Q: How does a nanobody grip a surface where charged, polar and oily side chains sit side by side?

A: It has to cover the oily groups while replacing the water it strips from the polar ones. That is the problem posed by this site on a Staphylococcus helix-turn-helix domain-containing protein. All structures and binding effects here are computed, and none is measured.

Q: These are the sequences, each numbered sequentially rather than by an antibody scheme.

Target: MTKRKNRDLIKFGSIVREHRMNLSLKKDTRSYFLDDRVRQGLIEYEDLSVKTLTNIENGYNLPSLSTLKILSTALEIDFFQLLADVYDYIPRQ

Starting nanobody: QVQLVESGGGLVQAGGSLRLACIASGRTDSIEYYAWFRQAPGKEREFVAAISWRINTGYYGESVKGRFTISRDNAKNTVYLQMNRLKPEDTAVYFCAASTRSGGRVQRPDLFDFWGQGTQVTVSS

Predicted starting complex, target first:
Amino acid sequence: MTKRKNRDLIKFGSIVREHRMNLSLKKDTRSYFLDDRVRQGLIEYEDLSVKTLTNIENGYNLPSLSTLKILSTALEIDFFQLLADVYDYIPRQ
Amino acid sequence: QVQLVESGGGLVQAGGSLRLACIASGRTDSIEYYAWFRQAPGKEREFVAAISWRINTGYYGESVKGRFTISRDNAKNTVYLQMNRLKPEDTAVYFCAASTRSGGRVQRPDLFDFWGQGTQVTVSS
């Protein structure tokens, strides 16, 4: 992973984390977030693991478009707005 | 080292409007969030609003949603708080705050390492 790609993915992940952290949930852990979103009927248990969300937020993985769509629903943000928020941090390679 | 200076406070009648400004100076290029907090006598500091500099997104405390608007002027390193339909309950010292930490919970004061001295807003009935 290049230095530029690493910096971009860290920034991408921090935007995802910002949206999660500011949902005003009772707890700020990723596990609680995912459990809560399943309870609210926004996602299914199988849609997104704690490990996958952790890797995205910490900048280890670029999510697929399918995963980004699941994230937009879980974060209660319009998909195209989430895409606009992260657009500059999508790596070219 | 970031310095924050608030202005625009004062006395206003209920139903009126005020616009606060926060001018940032020093090493501002790494700031991720600016926020407004307020503190009334005998009360804990309360989150009012925050702006994510990178994505230009505003976050608001429940008591001010729909009445207050946070905005920025990048060229002037200035953050504004437009306060409309003011109520006596809005009377407080308003503090500007800044954070260099990304991905944080903006409603928490401990996210913010830099604070202004505050400006008094008084709303009379």

How do they meet?

A: The binder's Y33 in CDR1 and S52 and Y59 in CDR2 hydrogen-bond to E18, on a target helix. In CDR3, the backbones of G104 and V106 bond to target N22, and R105 to the backbone of target M21. This design is the first reference, the best so far, on which mutations are made.

Q: Round 1 combines Y33L, I55S and S102I. What happens?

A: The variant underperforms badly in silico, with no reliable binding pose. Leucine cannot make Y33's hydrogen bond to target E18, and serine offers less surface than I55, which lies against target I15 and D85. S102, in CDR3, only grazes target S14 and R17. No single mutation can be blamed.

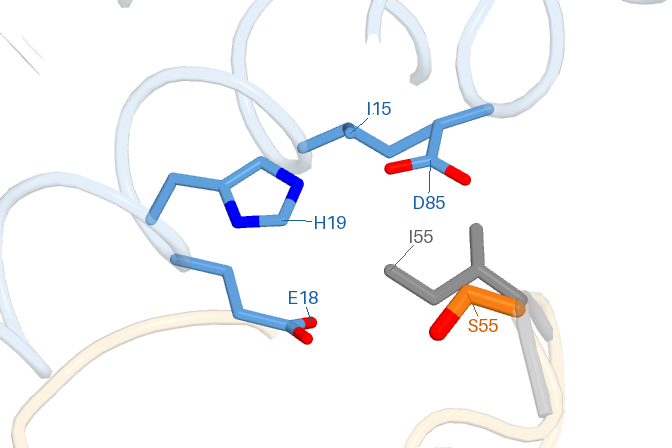
I55S overlaid on the reference pose near target I15, E18, H19 and D85, with the old side chain gray, the new one orange and target residues blue. Throughout, dashed lines are the polar contacts of just the one model drawn; a bond that most other predictions lack is treated as absent in the text.

Q: And Y59A by itself?

A: It is a much poorer predicted binder, and its placement becomes uncertain. Y59 bonds to target E18 and rests against both E18 and N22. Alanine has neither hydroxyl nor ring, so either loss could matter.

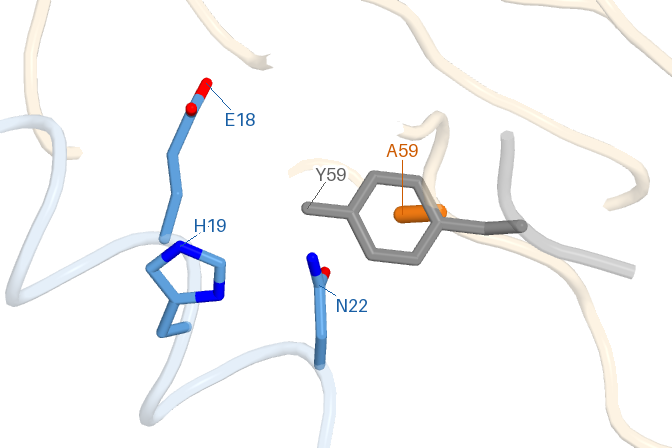
Y59A beside target E18, H19 and N22.

Q: What does W53L do in CDR2?

A: It comes out far behind in the prediction, without a dependable pose. W53 has no consistent target contact, so the contacts do not explain this. Its large ring may support the loop's shape.

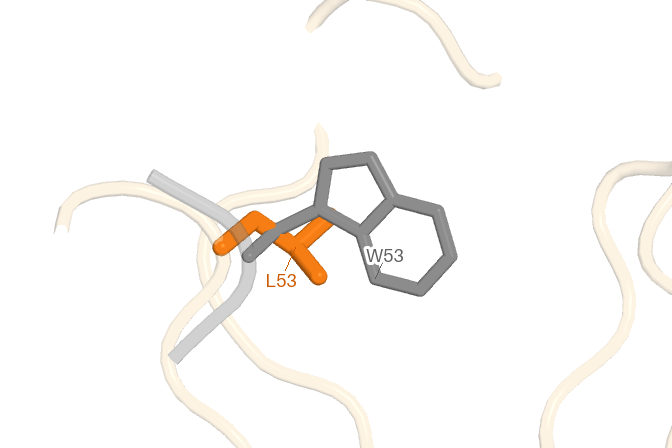
W53L overlaid on the reference pose, with no target residue close enough to draw.

Q: What about W53I with D110E and L111G in CDR3?

A: This also underperforms heavily in silico, and no clear complex emerges. None of the three original residues steadily touches the target. Losing W53 again could be enough, though glycine might also loosen CDR3.

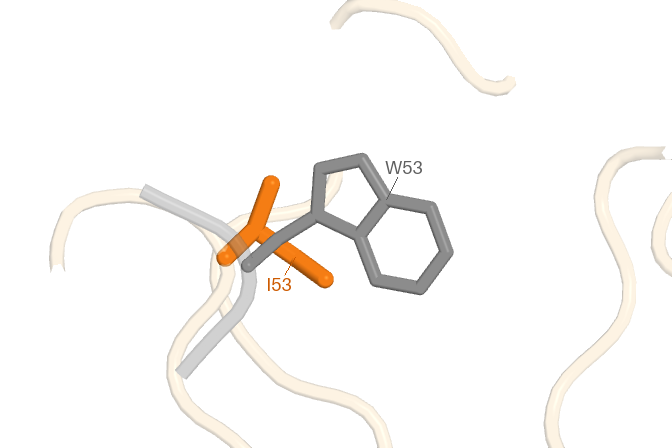
W53I overlaid on the reference pose, with no target residue within drawing range.

Q: Round 5 is G103L, in CDR3. How does it fare?

A: Predicted binding is far poorer, with no trustworthy pose. G103 skims target S14, R17, E18 and M21. There may be no room for a side chain, or the loop may need a bend that glycine makes easily.

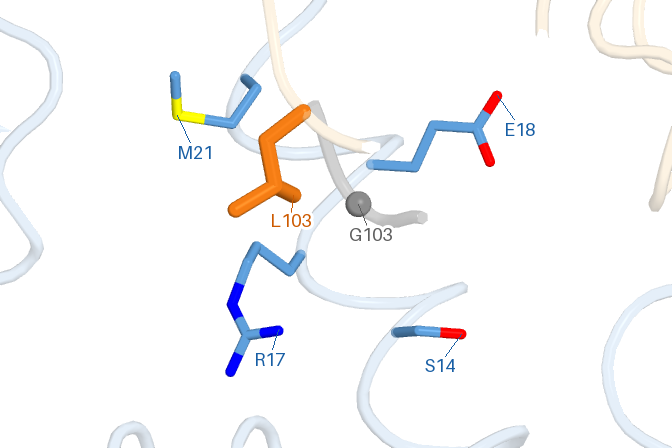
G103L among target S14, R17, E18 and M21.

Q: And Y33K, I55D and S102K together?

A: The prediction puts them far behind and cannot settle on a pose. Lysine could in principle pair with target E18, but it lacks Y33's rigid ring. D55 would bring a negative charge near target D85, and K102 a positive one near target R17. These possible costs cannot be separated.

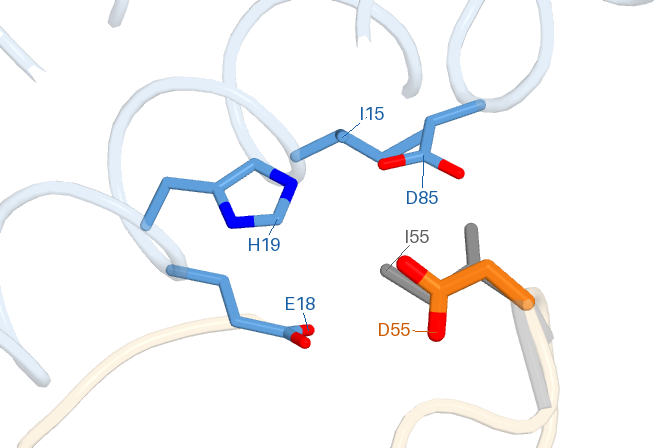
I55D overlaid on the reference pose near target I15, E18, H19 and D85.

Q: What happens with Y33M alone?

A: It is a far poorer predicted binder, lacking a convincing pose. Methionine keeps some bulk but loses the hydroxyl that bonds to target E18 and the ring that rests on it. Nonpolar bulk alone seems insufficient here.

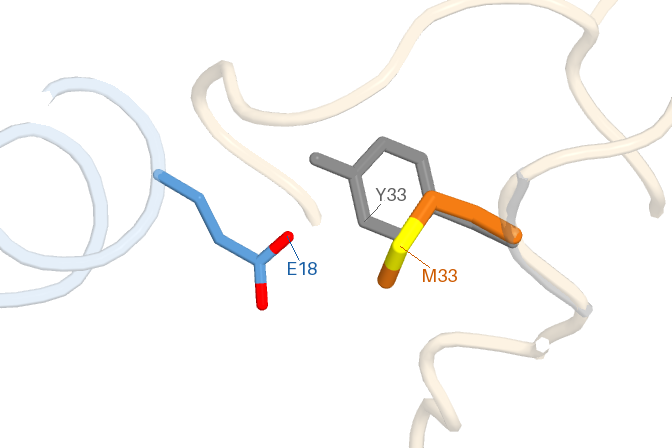
Y33M overlaid on the reference pose beside target E18.

Q: How does G103Y do?

A: It underperforms by a wide margin in silico, again with no reliable placement. Tyrosine, like leucine, adds bulk where glycine runs close to the target helix. Both results suggest a need for smallness or backbone freedom.

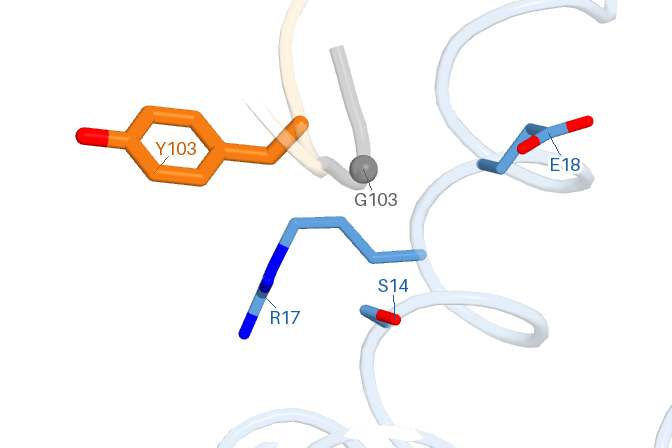
G103Y overlaid on the reference pose near target S14, R17 and E18.

Q: Round 9 brings Y33K, S52H and R105F. What is the result?

A: The trio comes out far behind in the prediction, its pose unresolved. It replaces two of target E18's hydrogen-bond partners, and phenylalanine cannot supply R105's bond to the target M21 backbone. Each mutation's share is unknown.

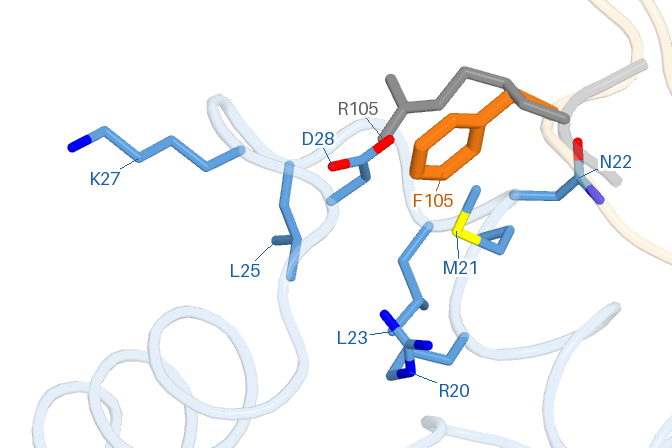
R105F overlaid on the reference pose near target M21, N22, L25 and D28.

Q: What about R54L in CDR2?

A: It outperforms the reference by a large margin in silico and takes its place. R54 lies against target Y89 alone, whereas L54 meets K11, I15 and Y89, and the binder's I55 now also touches target E18. A shorter, uncharged side chain plausibly nestles better here and avoids repelling K11.

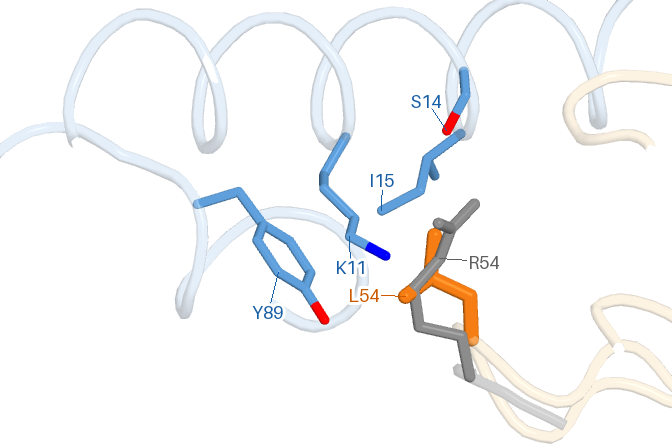
R54L among target K11, S14, I15 and Y89.

Q: And S102L on top of that?

A: This is a better predicted binder and becomes the reference. Serine only brushes target S14, while leucine rests against it and the binder backbone there bonds to target R17. The larger side chain probably fills spare space along the helix.

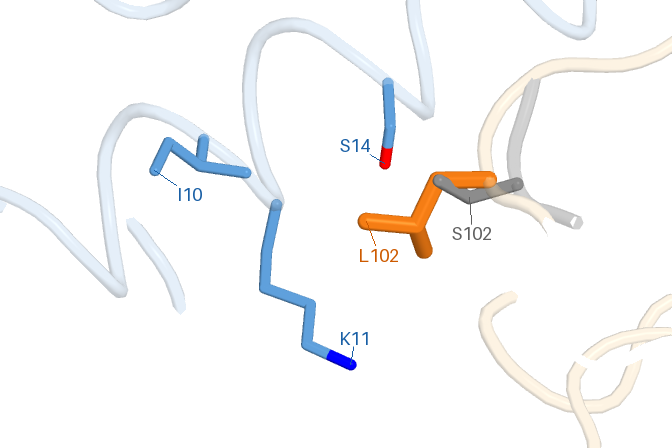
S102L near target I10, K11 and S14.

Q: Round 12 combines T57K, Q107A and D110E. How does it do?

A: It comes out ahead in the prediction, and all three mutations carry forward into the new reference. In CDR2, K57 reaches target H19, where threonine has no steady contact. A107 gives up glutamine's faint touch on target S24, position 110 still has no regular partner, and the binder's R105 loses its bond to the target M21 backbone. Lysine's reach may help, but no variant isolates it.

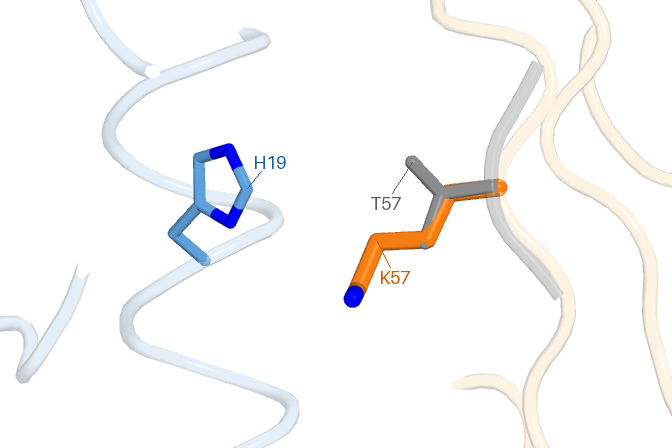
T57K beside target H19.

Q: What of E32N, Y33L and G104A?

A: Together they underperform severely in silico, leaving no dependable pose. E32, in CDR1, only grazes target K11. Leucine again removes Y33's bond to target E18, which may suffice, and alanine could distort the backbone where G104 bonds to target N22.

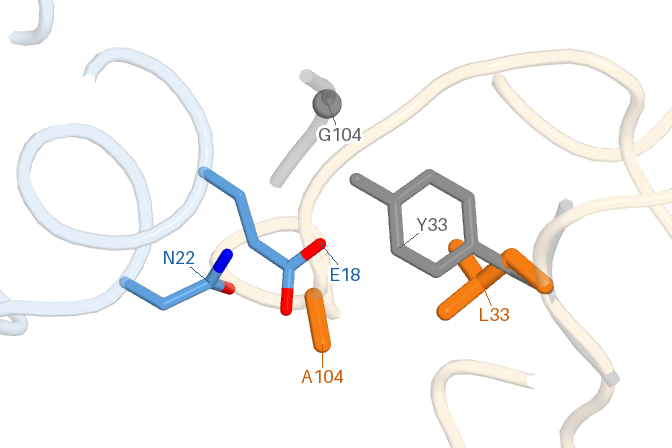
G104A and Y33L overlaid on the reference pose near target E18 and N22.

Q: How does L54T compare?

A: It is about level in the prediction, so the reference keeps leucine. Threonine still meets target K11, I15 and Y89 and adds a hydrogen bond to K11, while the binder's I55 loses contact with target E18. The position seems to accept a compact neutral side chain, whether polar or oily.

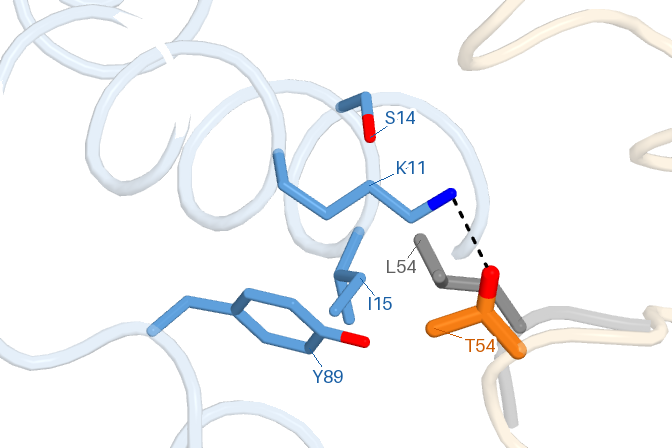
L54T among target K11, S14, I15 and Y89.

Q: And Y59E?

A: The result is a much poorer predicted binder with no credible pose. Glutamate removes the ring lying on target E18 and N22, and puts a like charge in place of E18's hydrogen-bond donor. Since alanine also fares badly, losing tyrosine may explain it even without repulsion.

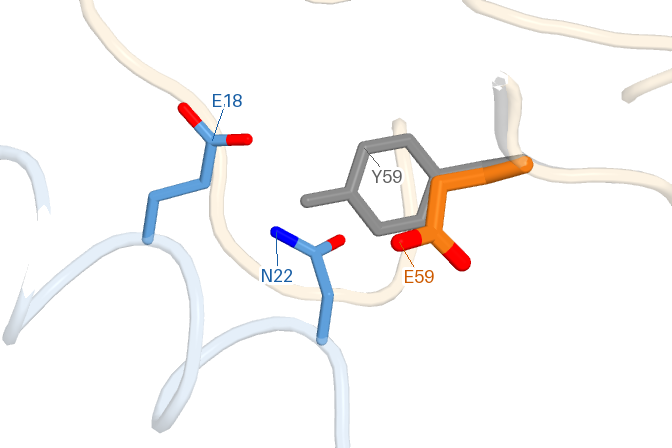
Y59E beside target E18 and N22.

Q: What does E32P do?

A: It roughly ties in silico, and the reference stands. Proline drops glutamate's marginal contact with target K11, and the binder's L54 no longer touches target Y89. Neither loss appears costly here.

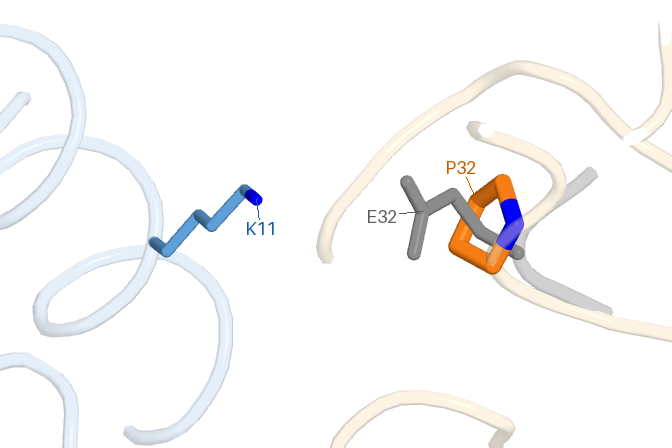
E32P near target K11.

Q: Which design is best overall?

A: The one from round 12, carrying R54L, T57K, S102L, Q107A and D110E. It is a far better predicted binder than the start, with a confidently modelled interface.

Its sequence: QVQLVESGGGLVQAGGSLRLACIASGRTDSIEYYAWFRQAPGKEREFVAAISWLINKGYYGESVKGRFTISRDNAKNTVYLQMNRLKPEDTAVYFCAASTRLGGRVARPELFDFWGQGTQVTVSS

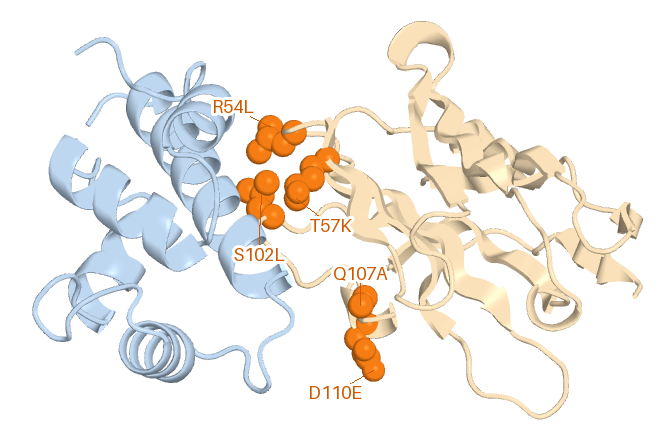
The whole final complex, with the target pale blue, the binder pale orange and side chains that differ from the start as orange spheres.

Q: So what does this target want from a binder?

A: The predictions favor surrounding target E18 with hydrogen-bond donors: tyrosines at binder positions 33 and 59, with S52 alongside. They favor compact, neutral leucine or threonine at 54 against target K11, I15 and Y89, and leucine at 102 against target S14.

The best model also has I55 on target I15, E18 and D85, K57 on target H19, and the G104 and V106 backbones bonded to target N22. Its R105 lies on target M21 and S24 and bonds to the L25 backbone, and both R105 and R108 form salt bridges with target D28. None of these binder residues is tested alone, so their individual value is less certain.

The predictions argue against replacing either tyrosine, having arginine at 54, putting bulk at G103, or swapping W53 for a smaller aliphatic residue, even though it has no steady contact with the target.